Mutating a minibinder against Arabidopsis homoarginine-6-hydroxylase

The target is homoarginine-6-hydroxylase 2-ODD-C23.2 from Arabidopsis thaliana.

Target sequence: MVIYHRKVVFTYVRAKRFYHFLNIEMVTDFKSLLPVIDISPLLAKCDDFDMAEDAGVVEVVGKLDRACRDVGFFYVIGHGISDDLINKVKEMTHQFFELPYEEKLKIKITPTAGYRGYQRIGVNFTSGKQDMHEAIDCYREFKQGKHGDIGKVLEGPNQWPGNPQEYKDLMEKYIKLCTDLSRNILRGISLALGGSPYEFEGKMLRDPFWVMRIIGYPGVNQENVIGCGAHTDYGLLTLINQDDDKTALQVKNVDGDWIPAIPIPGSFICNIGDMLTILSNGVYQSTLHKVINNSPKYRVCVAFFYETNFEAEVEPLDIFKEKHPRKETSQVAKRVVYGQHLINKVLTTFANLVENS

Starting binder sequence: DERVKRLIEWAEELLKEAEELIKNGDLEEAIKAAEWLLLEVKYLIFLARMLMEQGDLEAARRLLQLATELINLAQEIVDLALKLNPDSEEAKRLLEEVKKLIDRLEQLLEEIKN

The predicted pose of the binder on its target:
Amino acid sequence: MVIYHRKVVFTYVRAKRFYHFLNIEMVTDFKSLLPVIDISPLLAKCDDFDMAEDAGVVEVVGKLDRACRDVGFFYVIGHGISDDLINKVKEMTHQFFELPYEEKLKIKITPTAGYRGYQRIGVNFTSGKQDMHEAIDCYREFKQGKHGDIGKVLEGPNQWPGNPQEYKDLMEKYIKLCTDLSRNILRGISLALGGSPYEFEGKMLRDPFWVMRIIGYPGVNQENVIGCGAHTDYGLLTLINQDDDKTALQVKNVDGDWIPAIPIPGSFICNIGDMLTILSNGVYQSTLHKVINNSPKYRVCVAFFYETNFEAEVEPLDIFKEKHPRKETSQVAKRVVYGQHLINKVLTTFANLVENS
Amino acid sequence: DERVKRLIEWAEELLKEAEELIKNGDLEEAIKAAEWLLLEVKYLIFLARMLMEQGDLEAARRLLQLATELINLAQEIVDLALKLNPDSEEAKRLLEEVKKLIDRLEQLLEEIKN
């Protein structure tokens, strides 16, 4: 059989170094696959003054541009984060969620804990429908008073599980690596939009807030259980580290079809968010996605959200307005600061948790 | 041109902020300010290179001169940080970055002469 998928060249064993197409020529399902991008040439040069002219960087930038204009989702390989670390994050998360309910409640989400912590299965809703997952909510920690009265809501440390014992240290290392990886991918995306590498590191963007959701989806014996309802992500860029042997994430492509995001071992799934849509002057569109669970096995997903500065007032960047002018006005509420939107979402989510408990 | 004016204004704000941090003795925040100054320098170098390719050598020279002023401030912050804590790995890393950026600026300024 000579069947190729045009968007993806990939092999199971070698996904981390190169993507190779088991089928070189696409015949049937090429619209059902997400792009696989080896970003190692970008990472090798991302600190160099001449990175924009490097042939390897130019190739990666072209792939990022096509992926972000098309589906807004792609796999990232060659990212330099070890398989051991990626897998330990998931393994320790499995261990925590396997604990008795009473043990998990020791770090439950409360206002006194800065709205950080564990939330049980079945208390989250998306668009009025129950999400069948449990989670730990974590946010960037910051000094008392740094973000004024609005930020007081989120002051205080994250509540990390004490069991497994190494969980906190592992996750803090992982967060640093994800922050650096996201920044470097955004340098490639900045070049893809026709800017300098540093357009997403300006005054309101260079000290990014981050959010992490550590999510467990219980196994189901029914089909089409909603693990997480359809949504777009709010920030700039999301890195998804999920279990390798379950397909539950679905992504809406430009044709309006839901396509599966099949896990690729050793990769991250990466997607763009609403703030990137605004900052790019609408050139890149954030993508609807959902989690539909059909598996009897428990599934873990660790989502890292790279955001703007807490105080950012987000609007299209001037360079992208110049390079990609638009005639119509997309109304972005200039009065909405990123931090205010985040706090409103946090408070609303918590109020719903209380109501449904 | 309007973008250049905003960059100059922003650089002047960074300068004032960094001076206040040094005055208050907050080494950790001063080092962060130095990192942001060096990021601004990278911005200016990129824009200056684009202007050189377009033939606008006077605008490019002005951006490189501003970048030199920002590097000098960043170097002062890093030198102070190393005086207060000679073992600071962050300050040592920034010192190496300053040296690399100075070398790059000198190269670009020489290219403008030719």

All structures and binding outcomes here are computational estimates, and none has been measured.

The first candidate is Leu47→Tyr/Leu101→Ala. Binder Leu47, on helix 2, has no steady contact with the target, while Leu101, on helix 4, rests against target Phe49. The mutant is classified as strongly affinity-enhancing in the prediction and becomes the running best. Tyr47 lies against target Ser196 and Ile319 and hydrogen-bonds to target Glu199. Ala101 still touches Phe49, now joined by binder Lys42 and Ile45. Tyrosine's reach and hydroxyl may help, and alanine may let helix 2 settle closer, but their effects cannot be separated.

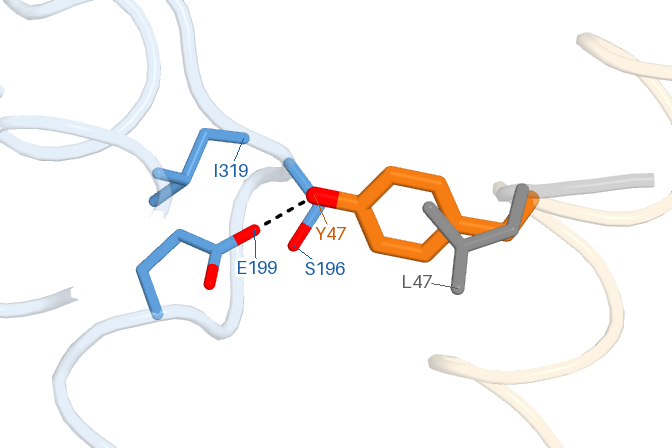
Leu47→Tyr, with the old side chain in gray, the new one in orange, and target Ser196, Glu199 and Ile319 in blue. Dashes in these pictures mark polar contacts in a single prediction; the text counts only contacts that most of the models share.

Trp10→Phe/Tyr47→Leu/Ala101→Leu reverses both mutations and shrinks a helix 1 tryptophan that now has no steady target partner. Put simply, this binder is predicted to stick far less tightly. Phe10 reaches target Lys203 and Arg206, but Leu47 makes none of tyrosine's contacts, Leu101 only grazes target Phe49, and binder Lys42 leaves that ring. The new contacts apparently cannot cover these losses.

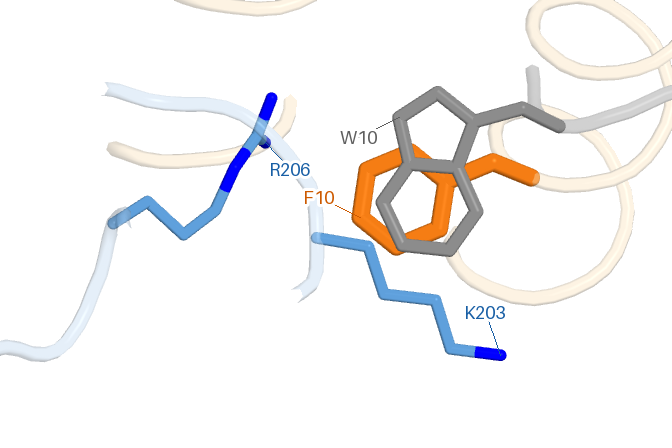
Trp10→Phe beside target Lys203 and Arg206.

Glu13→Asp/Trp36→Gln/Tyr47→Asn shortens three interface residues. Besides Tyr47, it affects Glu13 on helix 1, which forms a salt bridge with target Lys203, and Trp36 on helix 2, which covers target Arg206 and Asp207. Predicted affinity for this variant goes down. Gln36 touches and hydrogen-bonds to Arg206, but Asp13 and Asn47 lose contact, probably for lack of reach. Binder Arg3 and Arg6 also lose salt bridges.

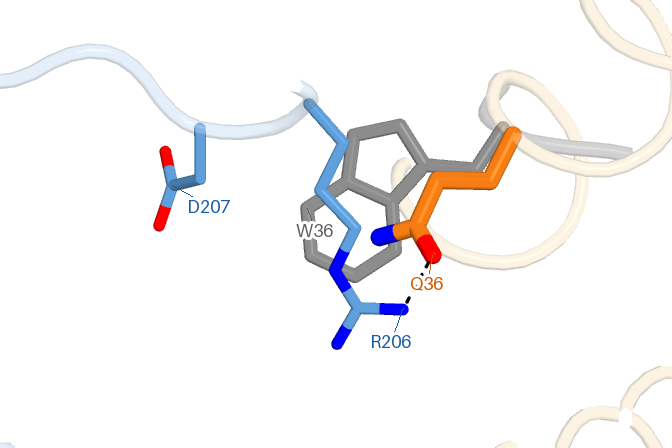
Trp36→Gln beside target Arg206 and Asp207.

Trp10→Leu/Tyr47→Leu/Ala101→Leu replaces the idle tryptophan, the tyrosine bonded to target Glu199 and the alanine on target Phe49. Note that this is expected to weaken the complex greatly. Leu10 meets target Lys203, while the other two leucines hold no steady contact. Again, a hydrophobic contact from position 10 seems a poor trade for those at 47 and 101.

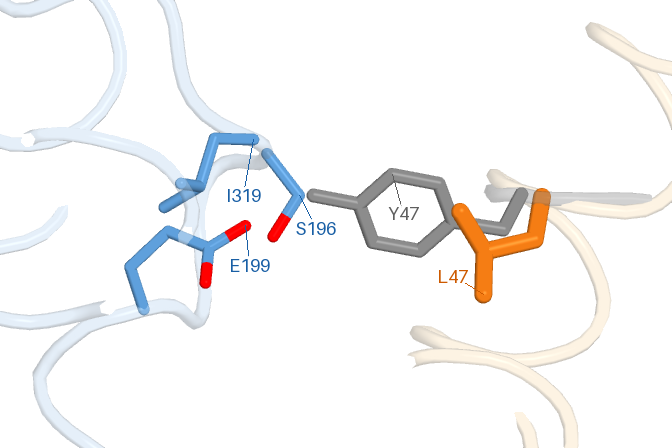
Tyr47→Leu with target Ser196, Glu199 and Ile319.

Arg3→Ala/Trp10→Ala/Ala101→Leu removes a helix 1 arginine paired with target Glu322, trims the idle tryptophan and enlarges the residue on target Phe49. Its computed classification is affinity-reducing. Neither new alanine reaches the target. Leu101 touches Phe49, but binder Lys42 and Ile45 no longer do, which suggests that bulk at 101 keeps helix 2 away from that ring.

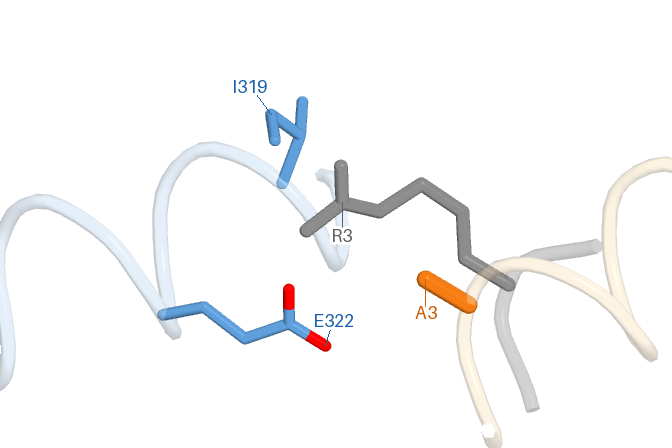
Arg3→Ala near target Ile319 and Glu322.

Trp10→Arg/Tyr47→Ala/Ala101→Leu again changes the unengaged tryptophan and the partners of target Glu199 and Phe49. In short, the modelled binder holds on far less tightly. Arg10 and Ala47 find no steady partners, and Leu101 touches Phe49 while binder Ile45 loses it. Every large loss so far combines removing Tyr47 with restoring Leu101, so both positions plausibly matter.

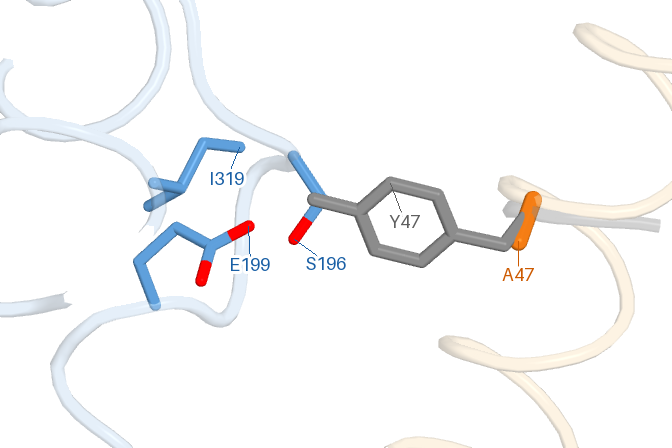
Tyr47→Ala with target Ser196, Glu199 and Ile319.

Trp10→Ala/Ala30→Leu/Tyr47→Glu changes two noncontacting residues, on helices 1 and 2, and the tyrosine that meets target Ser196, Glu199 and Ile319. Predicted affinity goes up, and this becomes the running best. Glu47 sits near target Glu199, normally an unfavorable pairing of like charges. However, binder Arg3 switches from target Glu322 to Glu199, and binder Arg6 picks up Glu322. The rearranged salt bridges may offset the repulsion, though no single mutation can take the credit.

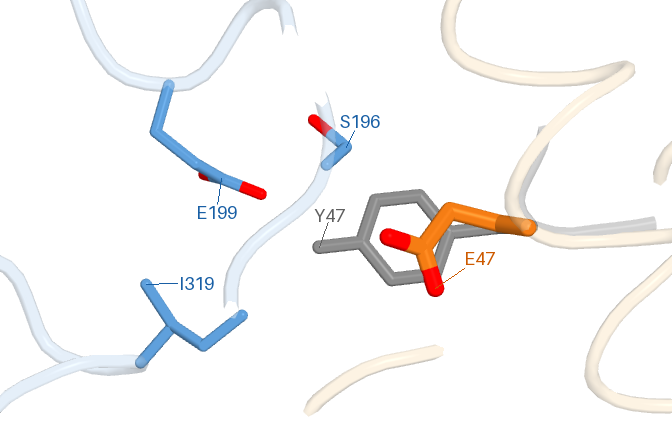
Tyr47→Glu with target Ser196, Glu199 and Ile319.

Ala10→Arg/Glu47→Tyr/Leu80→Ala replaces the acid beside target Glu199 and two residues without target contacts, Leu80 being on helix 3. This is expected to leave the complex about as stable as before. Tyr47 hydrogen-bonds to target Glu199 and the Ser196 backbone, and Arg10 brushes target Tyr198, Glu201 and Gly202. Binder Arg3 returns from Glu199 to Glu322, so tyrosine and glutamate may support alternative arrangements of similar worth.

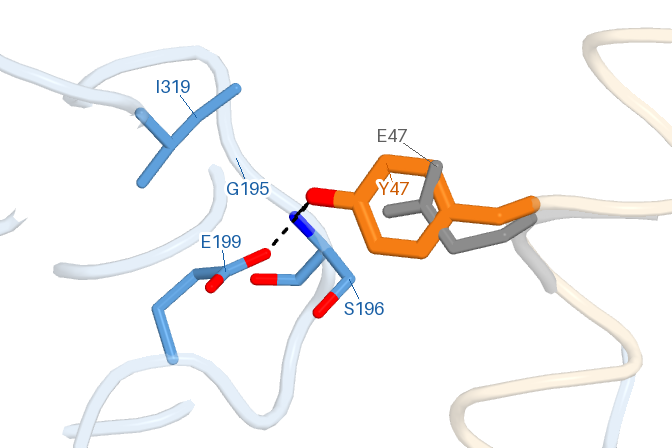
Glu47→Tyr with target Gly195, Ser196, Glu199 and Ile319.

Leu80→Ala next appears alone, at that same noncontacting site. The prediction classes it as affinity-neutral, and the running best keeps Leu80. Ala80 is also out of contact. Several charge pairs shift elsewhere, with no apparent net effect.

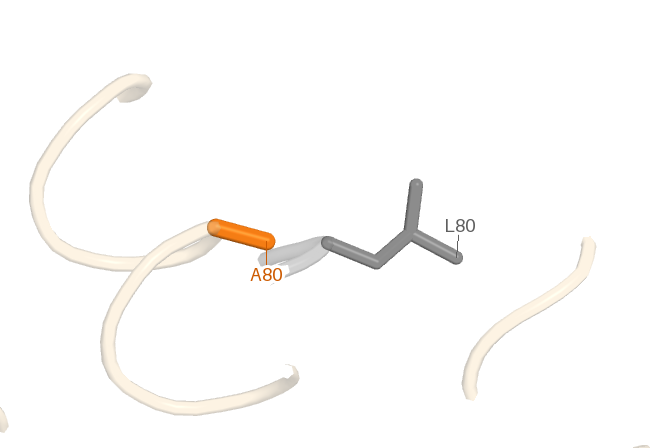
Leu80→Ala, with no target residue close enough to draw.

Lys5→Glu/Ala10→Arg/Leu39→Ile alters two noncontacting helix 1 residues and a helix 2 leucine nestled against target Tyr198 and Glu201. Put simply, the binder is predicted to stick much as before. Ile39 keeps both partners, and Arg10 hydrogen-bonds to their backbones. That gain may be cancelled because Arg10 approaches the positive target Arg206, while binder Arg49 and Arg104 lose their salt bridges to target Asp50.

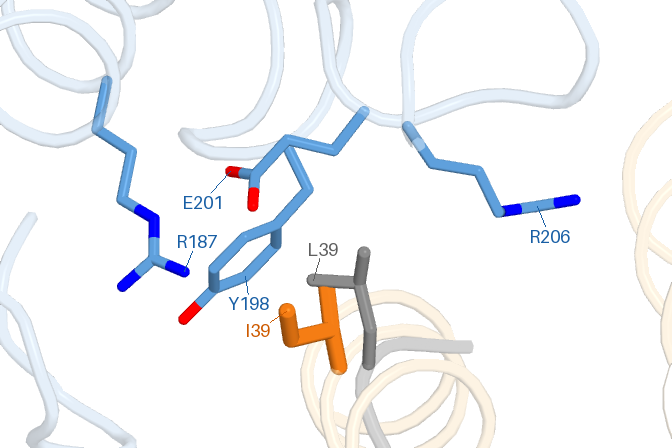
Leu39→Ile among target Arg187, Tyr198, Glu201 and Arg206.

Phe46→His/Glu47→Gln changes neighbors on helix 2: the ring lying on target Ser196 and Pro197, and the acid near target Glu199. Predicted affinity for the variant falls. His46 keeps the ring's partners and Gln47 only skims Ser196 and Glu199, while binder Arg3 and Tyr43 lose their salt bridge and hydrogen bond to Glu199. Either the more polar ring suits proline less well or the disrupted network is costly, and possibly both.

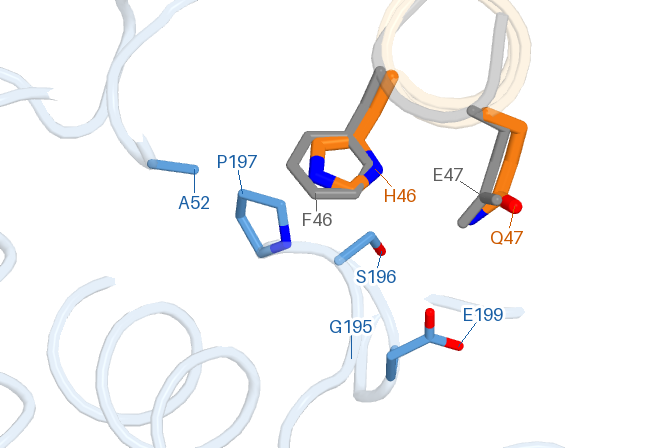
Phe46→His/Glu47→Gln near target Ser196, Pro197 and Glu199.

Glu2→Pro/Leu39→Ile/Glu47→Tyr/Ala59→Gly combines noncontacting sites on helices 1 and 3 with the leucine on target Tyr198 and Glu201 and the acid near target Glu199. Note that this is expected to strengthen the complex slightly, so all four mutations enter the running best. Ile39 preserves leucine's contacts, Tyr47 touches target Ser196 and hydrogen-bonds to Glu199, and Pro2 and Gly59 stay off the target. Trading repulsion for a hydrogen bond could help, although the same trade appeared earlier in a neutral candidate.

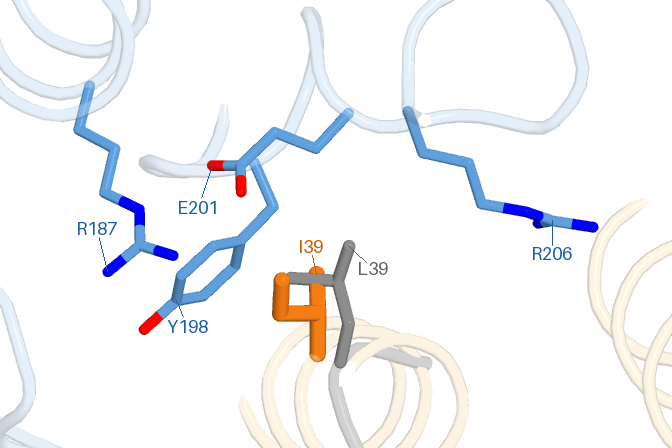
Leu39→Ile with target Arg187, Tyr198, Glu201 and Arg206.

Ala10→Arg/Glu40→Asp mutates residues on helices 1 and 2 that lack steady target partners. Its computed classification is slightly affinity-reducing. Arg10 hydrogen-bonds to the backbone of target Glu201, and Asp40 grazes target Glu201 and Arg206. Binder Arg6 and Glu29 lose their salt bridges to target Asp318 and Lys143, and Tyr47 slips off target Ser196, which may outweigh the gains.

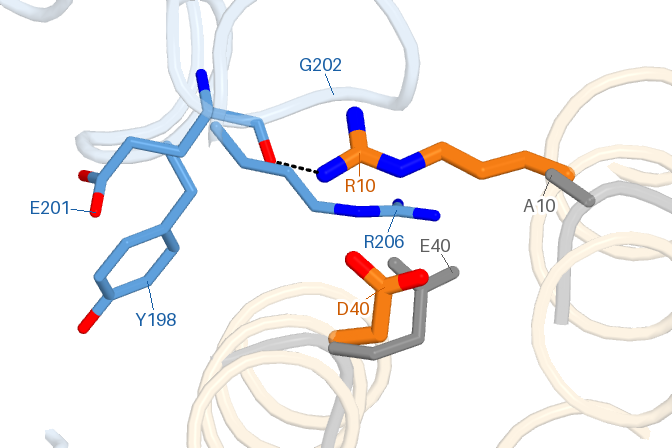
Ala10→Arg/Glu40→Asp near target Tyr198, Glu201, Gly202 and Arg206.

Ile22→Leu/Gln54→Glu also changes residues on helices 1 and 2 with no steady target contact. In short, the binder is predicted to stick slightly more tightly, and it becomes the running best. Neither new residue engages the target, and the contacts do not explain the gain.

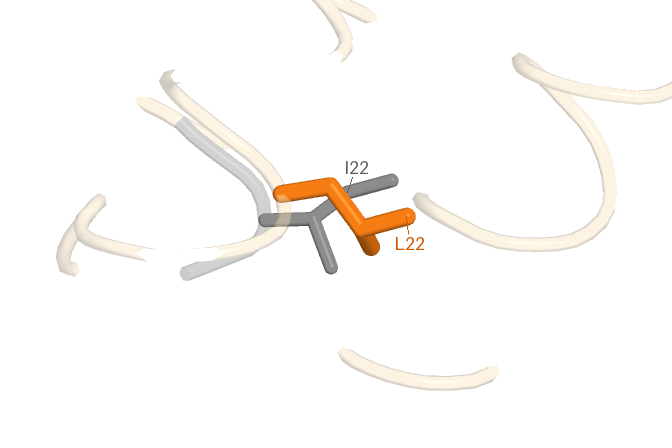
Ile22→Leu, with no target residue near enough to show.

Ala33→Met/Glu40→Asp lies within helix 2, where Ala33 has no target partner and Glu40 now lightly touches target Arg206. Predicted affinity goes down. Met33 finds no partner, and Asp40 forms a salt bridge with Arg206, but binder Glu17 loses its own bridge to that arginine. Binder Glu13 and Ile39 also lose packing against target Lys203 and Tyr198, so the new pair may come at the expense of existing contacts.

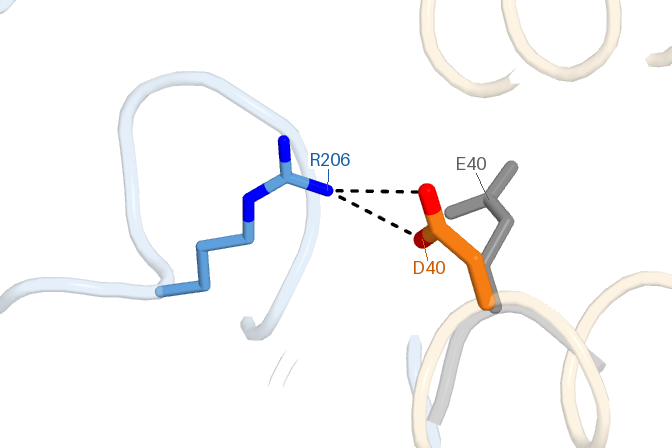
Glu40→Asp beside target Arg206.

Glu40→Asp/Gly59→Ala shortens the same acid near target Arg206 and restores alanine at a noncontacting helix 3 site. The prediction is that this probably weakens the complex. Asp40 again pairs with Arg206 and Ala59 stays off the target, while binder Glu13 and Ile39 lose packing against target Lys203 and Glu201. Aspartate is the common suspect in three candidates, though it is never tested alone.

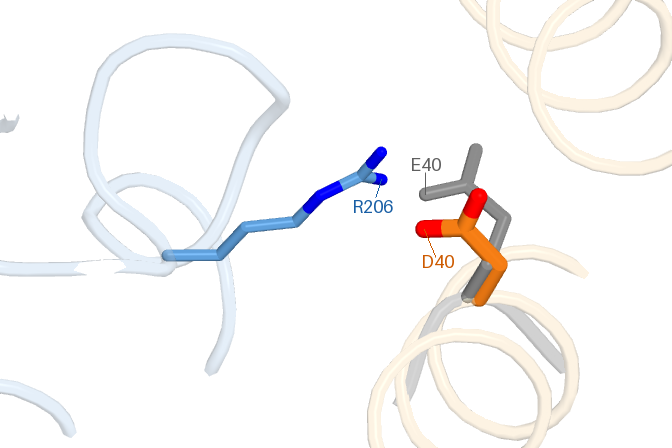
Glu40→Asp and target Arg206.

Arg104→Met replaces a helix 4 residue that leans on target Phe49 and forms a salt bridge with target Asp50. The mutant is classified as affinity-neutral in the prediction and is not carried forward. Met104 keeps the Phe49 contact, while the bridges to Asp50 from this position and binder Arg49 disappear. Arg49 instead hydrogen-bonds to the Phe49 backbone. Covering the ring seems to matter more here than carrying a charge.

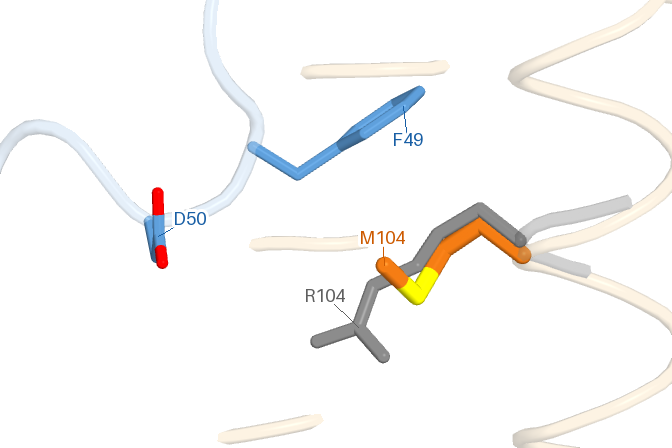
Arg104→Met beside target Phe49 and Asp50.

Lys5→Glu reverses a charge on helix 1 that has no steady target partner. Put simply, the binder is expected to stick about as before, and Lys5 stays. Glu5 makes no contact either. Target Arg206 exchanges binder Glu17 for Glu40, suggesting that losing the Glu17 bridge is not costly in itself.

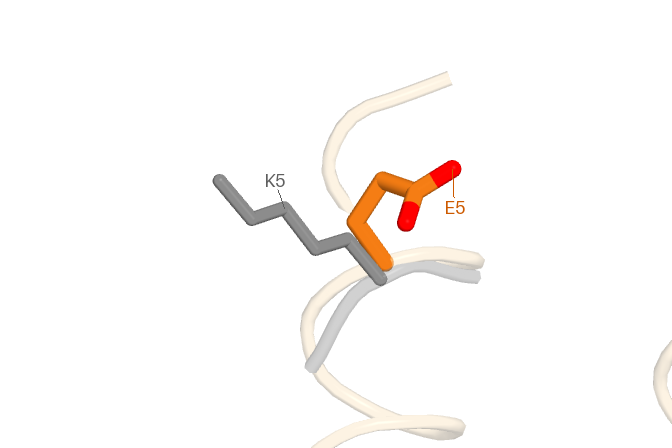
Lys5→Glu, with no target residue close enough to draw.

The best design overall is the one completed by Ile22→Leu/Gln54→Glu. Relative to the start it carries Glu2→Pro/Trp10→Ala/Ile22→Leu/Ala30→Leu/Leu39→Ile/Leu47→Tyr/Gln54→Glu/Ala59→Gly/Leu101→Ala. Its predicted binding is far better, and its interface is modelled with confidence.

Final binder sequence: DPRVKRLIEAAEELLKEAEELLKNGDLEELIKAAEWLLIEVKYLIFYARMLMEEGDLEGARRLLQLATELINLAQEIVDLALKLNPDSEEAKRLLEEVKKAIDRLEQLLEEIKN

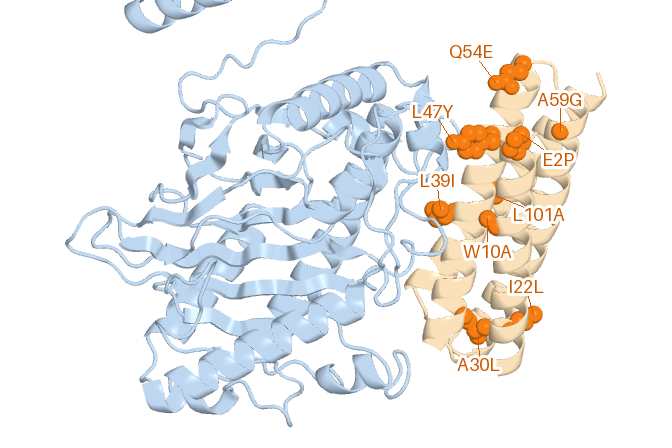
The final complex, with the target in pale blue, the binder in pale orange, and side chains that differ from the start as orange spheres.

The predictions favor a binder whose helix 2 lays aromatic and hydrophobic side chains along the target loop from Gly195 to Asp207. Binder Phe46 covers target Gly195 through Pro197, Tyr43 meets target Tyr198 and Glu199, leucine or isoleucine at 39 meets target Tyr198 and Glu201, and Trp36 covers target Arg206 and Asp207. At binder position 47 they favor tyrosine, which hydrogen-bonds to this loop, or glutamate in a setting where binder Arg3 pairs with Glu199. Around target Phe49 they favor a small alanine at 101, with binder Lys42, Ile45 and a long side chain at 104, charged or not, against the ring.

Complementary charges line the edges: binder Arg6 faces target Asp318 and Glu322, Glu13 faces target Lys203, Asp26 and Glu29 face target Lys143, and Arg49 faces target Asp50 and Glu53. The predictions disfavor candidates with leucine, alanine, asparagine or glutamine at 47, leucine at 101, aspartate at 13 or 40, glutamine at 36 or histidine at 46, although that evidence comes from combined mutations. They give little reason to add a new salt bridge or hydrogen bond at the cost of established packing.